A small protein surface built from strands and loops poses a mixed chemical problem. Its hydrocarbon side chains gain from being covered, but its charges and exposed backbone are already well served by water, and a binder has to repay whatever it displaces. The target here comes from the dihydrolipoamide acyltransferase component of the branched-chain alpha-keto acid dehydrogenase complex of Pseudonocardia.

Target sequence: MSTDIVMPQLGLTMETGILTGWLVQEGATVAQDDPVAEISTDKVEHELVAPADGVITILRPADDEAELPVGTVLARLN

Starting binder, a helical protein of 76 residues: SEREEARRVIEELLRFIEDNPGATKDDMREFIRRQEDSADDDYVRAVYENFGNFLDYIASVEKFERMLREYLDELR

Modelled complex:
């Protein structure tokens, strides 16, 4: 079963966020609730956790200067 | 206004956390679901739904509370 890890929306007015870092490597096996990434929304950093178990495929690099739309797929868990 | 409604939702979530020390993510999720189901306003319902979805990506209620307080400050 495949699960997307997406840039989450917080409130209806948030449109973008920044993926500031990955905490795991491409191809890592993760468990649900393991920390996987750091994001910044409105200049507040949040630690994202895996929403499910799986092997992570990273689909985009961290970039402190790139604003990513809400819903952008950041990685996939298989 | 939408800004004021978002602020009220955040304040309600923070009140729940304060009133329920030791609440788990599941407790928080259930509270959000009840607020969603009882909301008369489509915008208020959507704001609760979005916080519920974000909760799945955050490690703890304590971190969720910190995030809520920071967003509340930005809505002033």
């Amino acid at each position: 079963m495949s699960t997307d890890i997406v840039m989450p929306q917080l409130g209806l007015t948030m449109e973008t966020g920044i993926l500031t870092g990955w905490l795991v490597q491409e191809g890592a096996t993760v468990a649900q609730d393991d920390p996987v990434a750091e994001i910044s929304t409105d200049k507040v950093e949040h630690e994202l956790v895996a929403p499910a178990d799986g092997v992570i495929t990273i689909l985009r690099p961290a970039d402190d200067e790139a604003e990513l739309p809400v819903g952008t797929v950041l990685a996939r868990l298989n | 206004s939408e800004r004021e409604e978002a602020r009220r939702v955040i304040e309600e979530l923070l009140r729940f956390i304060e009133d329920n020390p030791g609440a788990t993510k599941d407790d928080m999720r259930e509270f959000i679901r009840r607020q969603e189901d009882s909301a008369d306003d489509d915008y208020v319902r959507a704001v609760y739904e979005n916080f519920g979805n974000f909760l799945d990506y955050i490690a703890s209620v304590e971190k969720f509370e910190r995030m809520l307080r920071e967003y509340l400050d930005e809505l002033r």

All structures and binding effects here come from computation, not measurement. Each candidate is made from the incumbent, the best design so far, and compared with it. Swaps are always in the binder, and target residues are marked as such.

Problem 1. The starting design has no reliable placement on the target, so its contacts are unknown. What's the binding verdict on leucine in place of Asn50, tyrosine in place of Phe51 and arginine in place of Glu70?

Solution. Unfavorable: weaker predicted binding. The candidate cannot be placed reliably either, so no contact explains the decline.

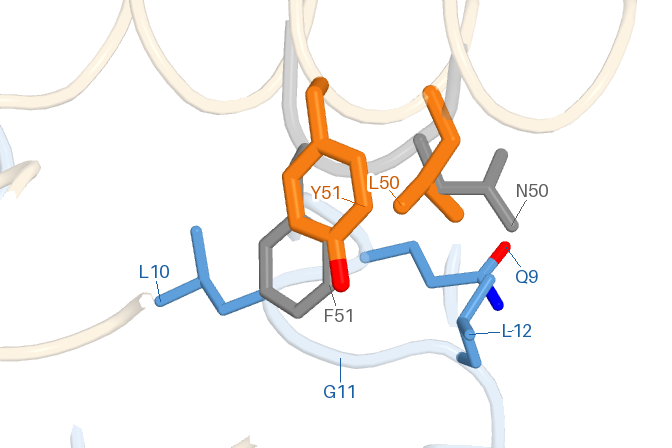
Leucine in place of Asn50 and tyrosine in place of Phe51, with old side chains gray, new ones orange and target Gln9 through Leu12 blue. The close-ups each come from a single predicted structure, whose polar contacts are dashed; the text counts only contacts that most of the models share.

Problem 2. Statement: methionine in place of Ile58, a loop residue with no known partner, would impair recognition of the target. True?

Solution. True, recognition is predicted to suffer. Methionine is more flexible than isoleucine, but without a settled complex the cause stays open.

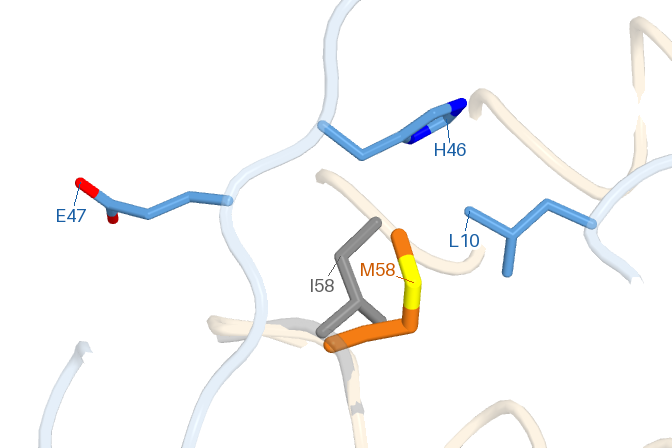
Methionine in place of Ile58, with target Leu10, His46 and Glu47.

Problem 3. For binding, is glutamine in place of Glu36, in helix 2, an upgrade or a downgrade?

Solution. Neither; a sideways move in the prediction. Removing this charge leaves the placement uncertain, and the starting design stays.

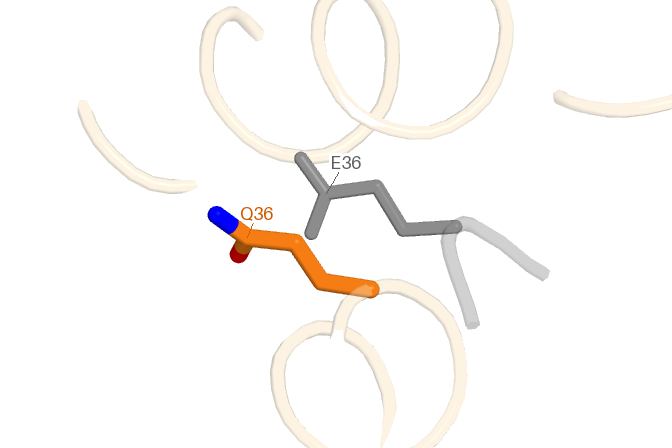
Glutamine in place of Glu36, with no target residue near enough to draw.

Problem 4. Briefly: arginine in place of Glu5 (helix 1), threonine in place of Ile58, arginine in place of Met67 (helix 4), and binding?

Solution. No real effect is predicted. The more positive binder still finds no definite site, and the swaps are dropped.

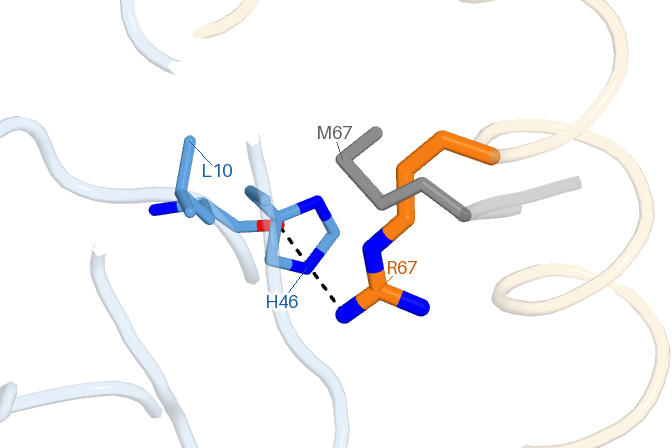
Arginine in place of Met67, with target Leu10 and His46.

Problem 5. What's the binding verdict on glutamine in place of Lys25 (helix 2), aspartate in place of Phe51 (helix 3) and leucine in place of Met67?

Solution. Unfavorable: weaker computed binding. With simultaneous swaps and no trustworthy structure, none can be singled out.

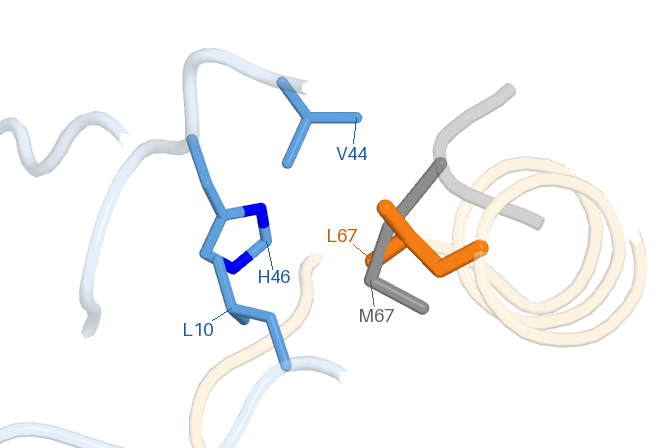
Leucine in place of Met67, with target Leu10, Val44 and His46.

Problem 6. Statement: arginine in place of Lys25, plus lysine in place of Glu70 and methionine in place of Glu74 on helix 4, would impair recognition. True?

Solution. Not true; predicted recognition stays steady. The complex remains unresolved, and the starting design is still the incumbent.

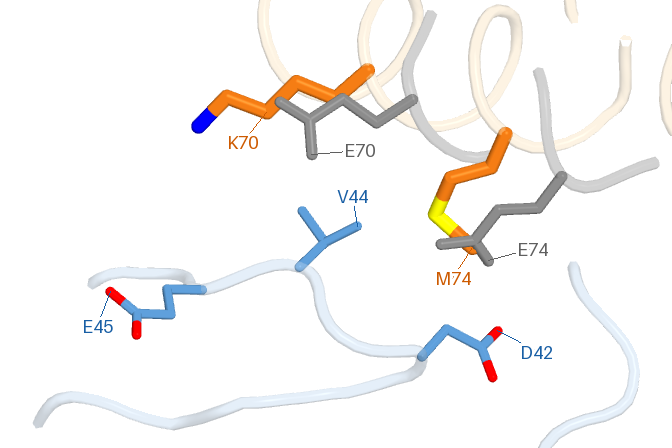
Methionine in place of Glu74 and lysine in place of Glu70, with target Asp42, Val44 and Glu45.

Problem 7. A candidate has alanine in place of Asp56 (helix 3), leucine in place of Ile58 and threonine in place of Glu70. Is it an upgrade or a downgrade?

Solution. A large predicted upgrade, and the new incumbent. The binder now has a defined seat: Ala56 rests against target Pro51, Leu58 grazes target Leu10 and Val49, and Thr70 brushes target Leu10 and Gly11. Shedding two carboxylates plausibly makes these nonpolar surfaces cheaper to cover, though the credit cannot be divided among the swaps.

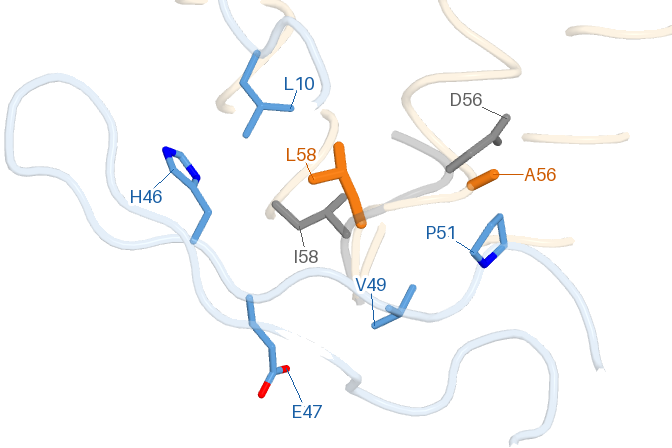
Alanine in place of Asp56 and leucine in place of Ile58, with target Leu10, Val49 and Pro51.

Problem 8. Binder Lys25 and Arg29 both form salt bridges with target Asp33, while Leu58 skims target Leu10 and Val49. Briefly: arginine in place of Lys25, lysine in place of Arg29, isoleucine in place of Leu58, and binding?

Solution. Predicted binding is greatly impaired. Arg25 keeps its bridge, Lys29 has no lasting partner, and Ile58 grazes target His46, Glu47 and Val49. The binder shifts, bringing Asn50 against target Gln9 and Phe54 against target Leu10. However, Ala56 leaves target Pro51, and binder Tyr57 loses its hydrogen bonds to the backbone of target Asp4 and Val6. The new packing apparently cannot repay those losses.

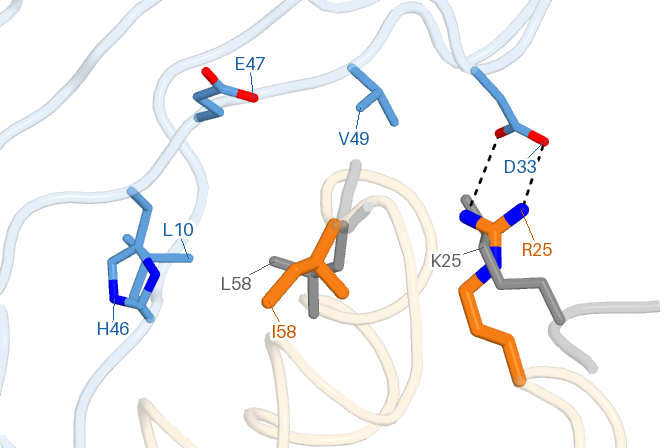
Arginine in place of Lys25 and isoleucine in place of Leu58, with target Asp33, His46, Glu47 and Val49.

Problem 9. Lys25 and Arg29 pair with target Asp33, and the binder's loop residue Ala59 lightly meets target Glu47 and Val49. What's the verdict on methionine in place of Lys25, glutamate in place of Arg29 and arginine in place of Ala59?

Solution. Very unfavorable: much weaker predicted binding, with no dependable placement left. Trading both positive partners of an aspartate for a neutral and a negative group is a likely cause, although bulky Arg59 may contribute.

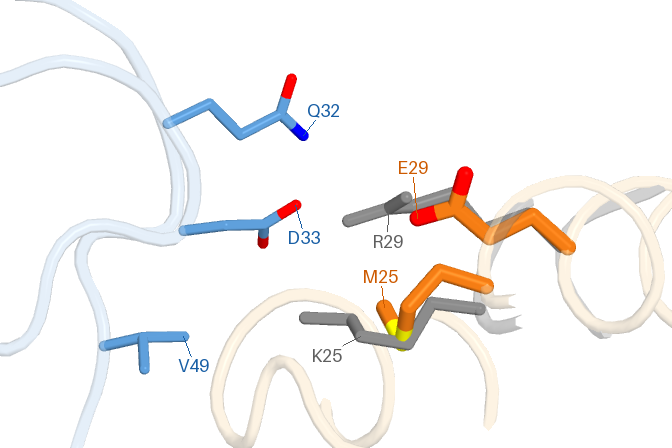
Methionine in place of Lys25 and glutamate in place of Arg29, overlaid on the incumbent's placement, with target Gln32, Asp33 and Val49.

Problem 10. Binder Ala6, in helix 1, makes no consistent contact. Statement: methionine in place of Ala6 would impair recognition. True?

Solution. Not true; predicted recognition improves greatly, and this candidate becomes the incumbent. Met6 lies against target Leu12. Its long, flexible, nonpolar side chain probably covers a loop leucine that alanine's methyl group cannot reach.

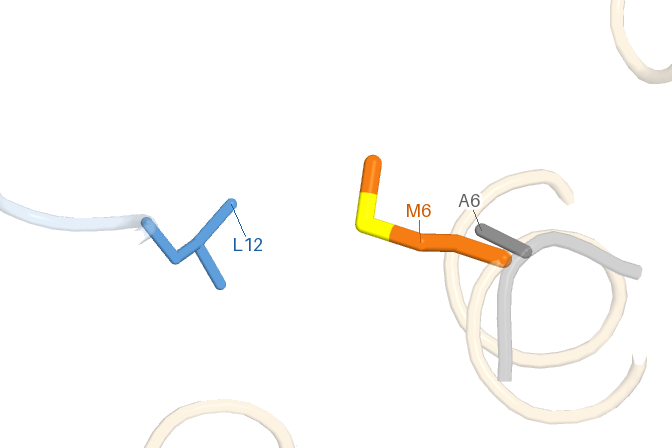
Methionine in place of Ala6, with target Leu12.

Problem 11. Binder Tyr57, on helix 3, hydrogen-bonds to the backbone of target Asp4 and Val6, nestles among target Ile5, Val6, Pro8 and Pro51, and bonds backbone to backbone with target Val49. On helix 4, Arg66 has no regular partner and Met67 covers target Leu10. Is a candidate with histidine in place of Tyr57, glutamine in place of Arg66 and valine in place of Met67 an upgrade or a downgrade?

Solution. A predicted downgrade. Gln66 stays unengaged and Val67 still meets target Leu10. His57 retains several contacts but loses the bond to target Asp4 and the packing against target Val6 and Pro8. The smaller ring is the likeliest cause, though it is not tested alone.

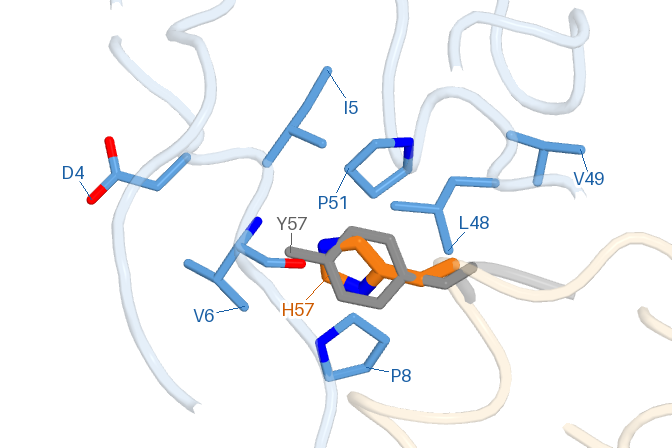
Histidine in place of Tyr57, with target Asp4, Ile5, Val6, Pro8 and Pro51.

Problem 12. The incumbent keeps Tyr57 and all those contacts. Briefly: arginine in place of Tyr57, and binding?

Solution. The swap severely impairs modelled binding, and the binder no longer settles in a clear position. Arginine can donate hydrogen bonds, but its charged, flexible chain presumably cannot replace an aromatic ring among nonpolar residues.

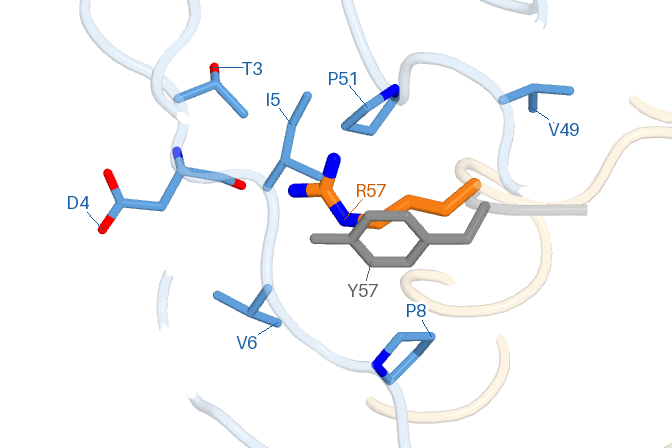
Arginine in place of Tyr57, overlaid on the incumbent's placement, with target Asp4, Ile5, Val6, Pro8 and Pro51.

Problem 13. In this incumbent, Arg29 only brushes target Gln32. Glu74 lies against target Leu12 and Thr13, hydrogen-bonding to both backbones and to the threonine side chain, while Leu75 leans on target Leu12. What's the verdict on lysine in place of Arg29, methionine in place of Glu74 and tyrosine in place of Leu75?

Solution. Strongly unfavorable: far weaker predicted binding. Lys29 holds nothing, Met74 grazes target Asp42 and Tyr75 grazes target Thr13. The binder moves, and although Phe54 gains target Leu10, Ala56 leaves target Pro51, Tyr57 stops packing against target Val6, and binder Tyr71 loses its bond to the backbone of target Gln9. Methionine cannot reproduce glutamate's hydrogen bonds, which may explain part of the loss.

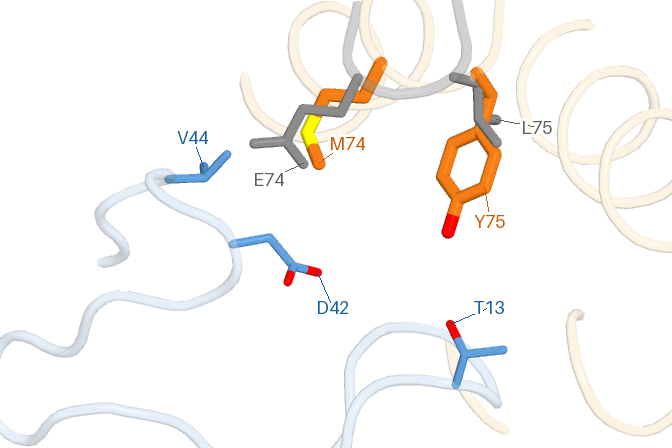
Methionine in place of Glu74 and tyrosine in place of Leu75, with the old binder overlaid on the new placement beside target Thr13, Asp42 and Val44.

Problem 14. Leu58 makes only glancing contact with target Leu10 and Val49. Statement: phenylalanine in place of Leu58 would impair recognition. True?

Solution. True, predicted recognition falls sharply. Phe58 presses against target Leu10 and His46, and Tyr57 gains contacts with target His46 and Leu48, yet Met6 loses target Leu12. Accommodating the larger ring may cost a more valuable contact elsewhere.

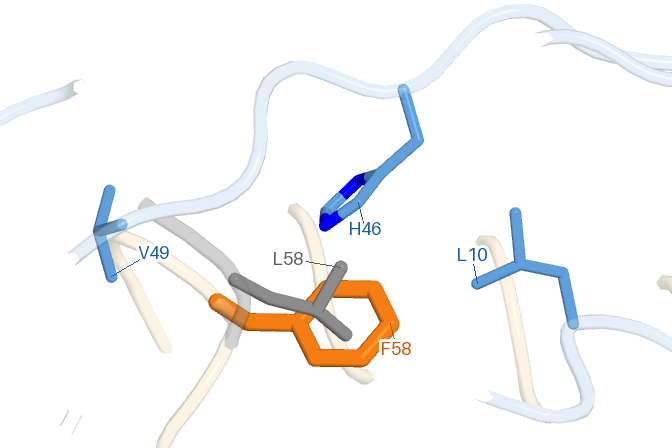
Phenylalanine in place of Leu58, with target Leu10, His46 and Val49.

Problem 15. Phe54, on helix 3, rests on target Gln9, while binder Arg8 (helix 1) and the terminal Arg76 have no stable contacts. Is a candidate with glutamate in place of Arg8, asparagine in place of Phe54 and glutamine in place of Arg76 an upgrade or a downgrade?

Solution. A predicted upgrade, and all three swaps enter the incumbent. Asn54 hydrogen-bonds to the backbone of target Gln9, while Glu8 and Gln76 remain unengaged. An amide may suit this exposed loop backbone better than a phenyl ring, but the charge changes could also matter.

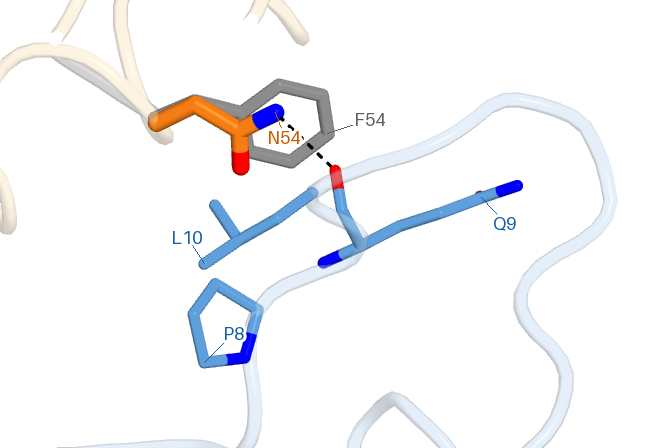
Asparagine in place of Phe54, with target Pro8, Gln9 and Leu10.

Problem 16. Met67 sits against target Leu10. Briefly: valine in place of Met67, and binding?

Solution. No appreciable effect is computed, so methionine stays. Val67 covers the same leucine, Asn54 now meets it too, and Arg29 bridges to target Asp33. Either nonpolar residue seems adequate, which strengthens the suspicion against His57 in Problem 11.

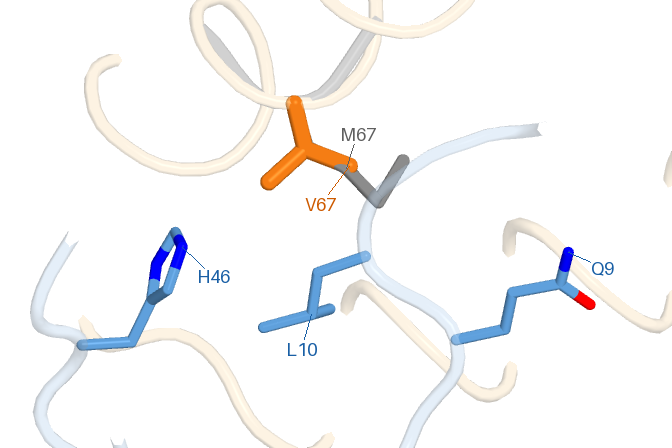
Valine in place of Met67, with target Gln9, Leu10 and His46.

Problem 17. Lys25 forms a salt bridge with target Asp33. What's the binding verdict on phenylalanine in place of Lys25?

Solution. Very unfavorable: much weaker expected binding. Phe25 scarcely reaches the aspartate. Asn54 and Ala59 gain packing against target Leu10 and Val49 respectively, but Met6 loses target Leu12 and Ala56 loses target Pro51. This lone swap suggests that the charge pair helps align the whole interface.

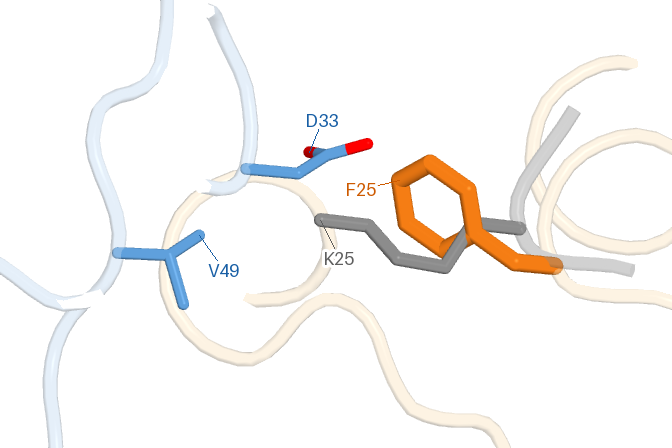
Phenylalanine in place of Lys25, with target Asp33 and Val49.

Problem 18. Arg3, on helix 1, grazes target Leu12, Leu58 skims target Leu10 and Val49, and Thr70 brushes target Leu10 and Gly11. Statement: glutamate in place of Arg3, methionine in place of Leu58 and serine in place of Thr70 would impair recognition. True?

Solution. True, modelled recognition is impaired. Glu3 and Ser70 have no lasting contacts, Met58 keeps only a light touch on target Val49, and Met6 comes off target Leu12. Faint contacts may together support firmer ones, though no single swap can be blamed.

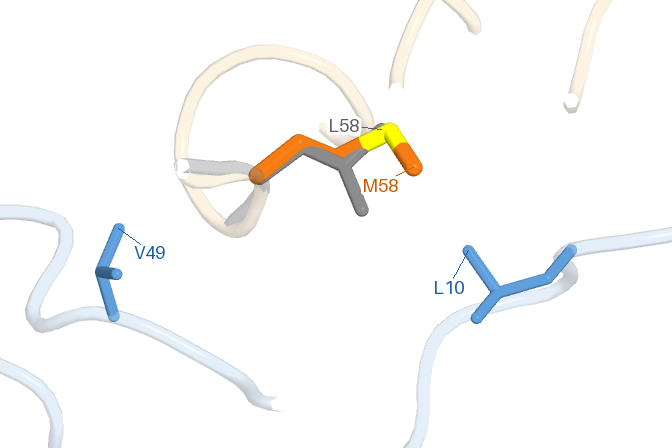
Methionine in place of Leu58, with target Leu10 and Val49.

The best design overall is the candidate from Problem 15, predicted to bind far better than the start and with a confidently modelled interface. It carries Met6, Glu8, Asn54, Ala56, Leu58, Thr70 and Gln76.

Final sequence: SEREEMREVIEELLRFIEDNPGATKDDMREFIRRQEDSADDDYVRAVYENFGNNLAYLASVEKFERMLRTYLDELQ

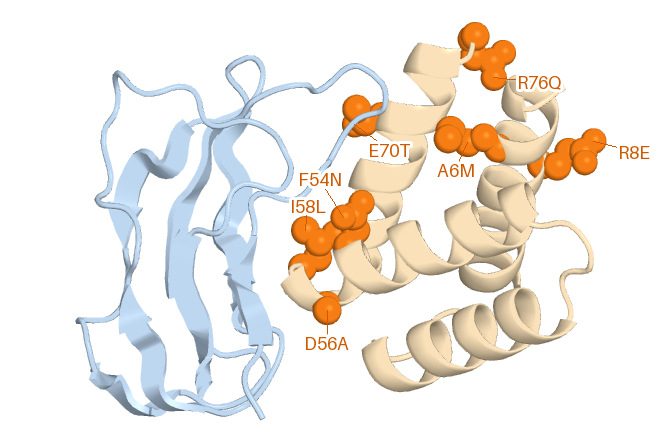
The final complex, with the target pale blue, the binder pale orange and side chains that differ from the start as orange spheres.

The predictions favor a binder that combines nonpolar packing with hydrogen bonds to this target's backbone. Along the strands, binder Tyr57 does both, bonding to target Asp4, Val6 and Val49 while lying among nonpolar side chains. Beside it, small, uncharged Ala56 fits against target Pro51. A positive side chain at binder position 25 answers target Asp33.

Around the target loop from Gln9 to Thr13, the favored design covers target Leu12 with Met6 and Leu75, and target Leu10 with methionine or valine at position 67. Binder Asn54, Tyr71 and Glu74 supply hydrogen bonds to the loop's backbone, and Tyr71 also lies across it.

The predictions argue against arginine at binder position 57 and phenylalanine at 25 or 58. Less certainly, because the swaps come in groups, they discourage histidine at 57, acids at 56 and 70, and replacing Glu74 and Leu75. They favor keeping leucine at 58 and extending the interface only where the established contacts survive.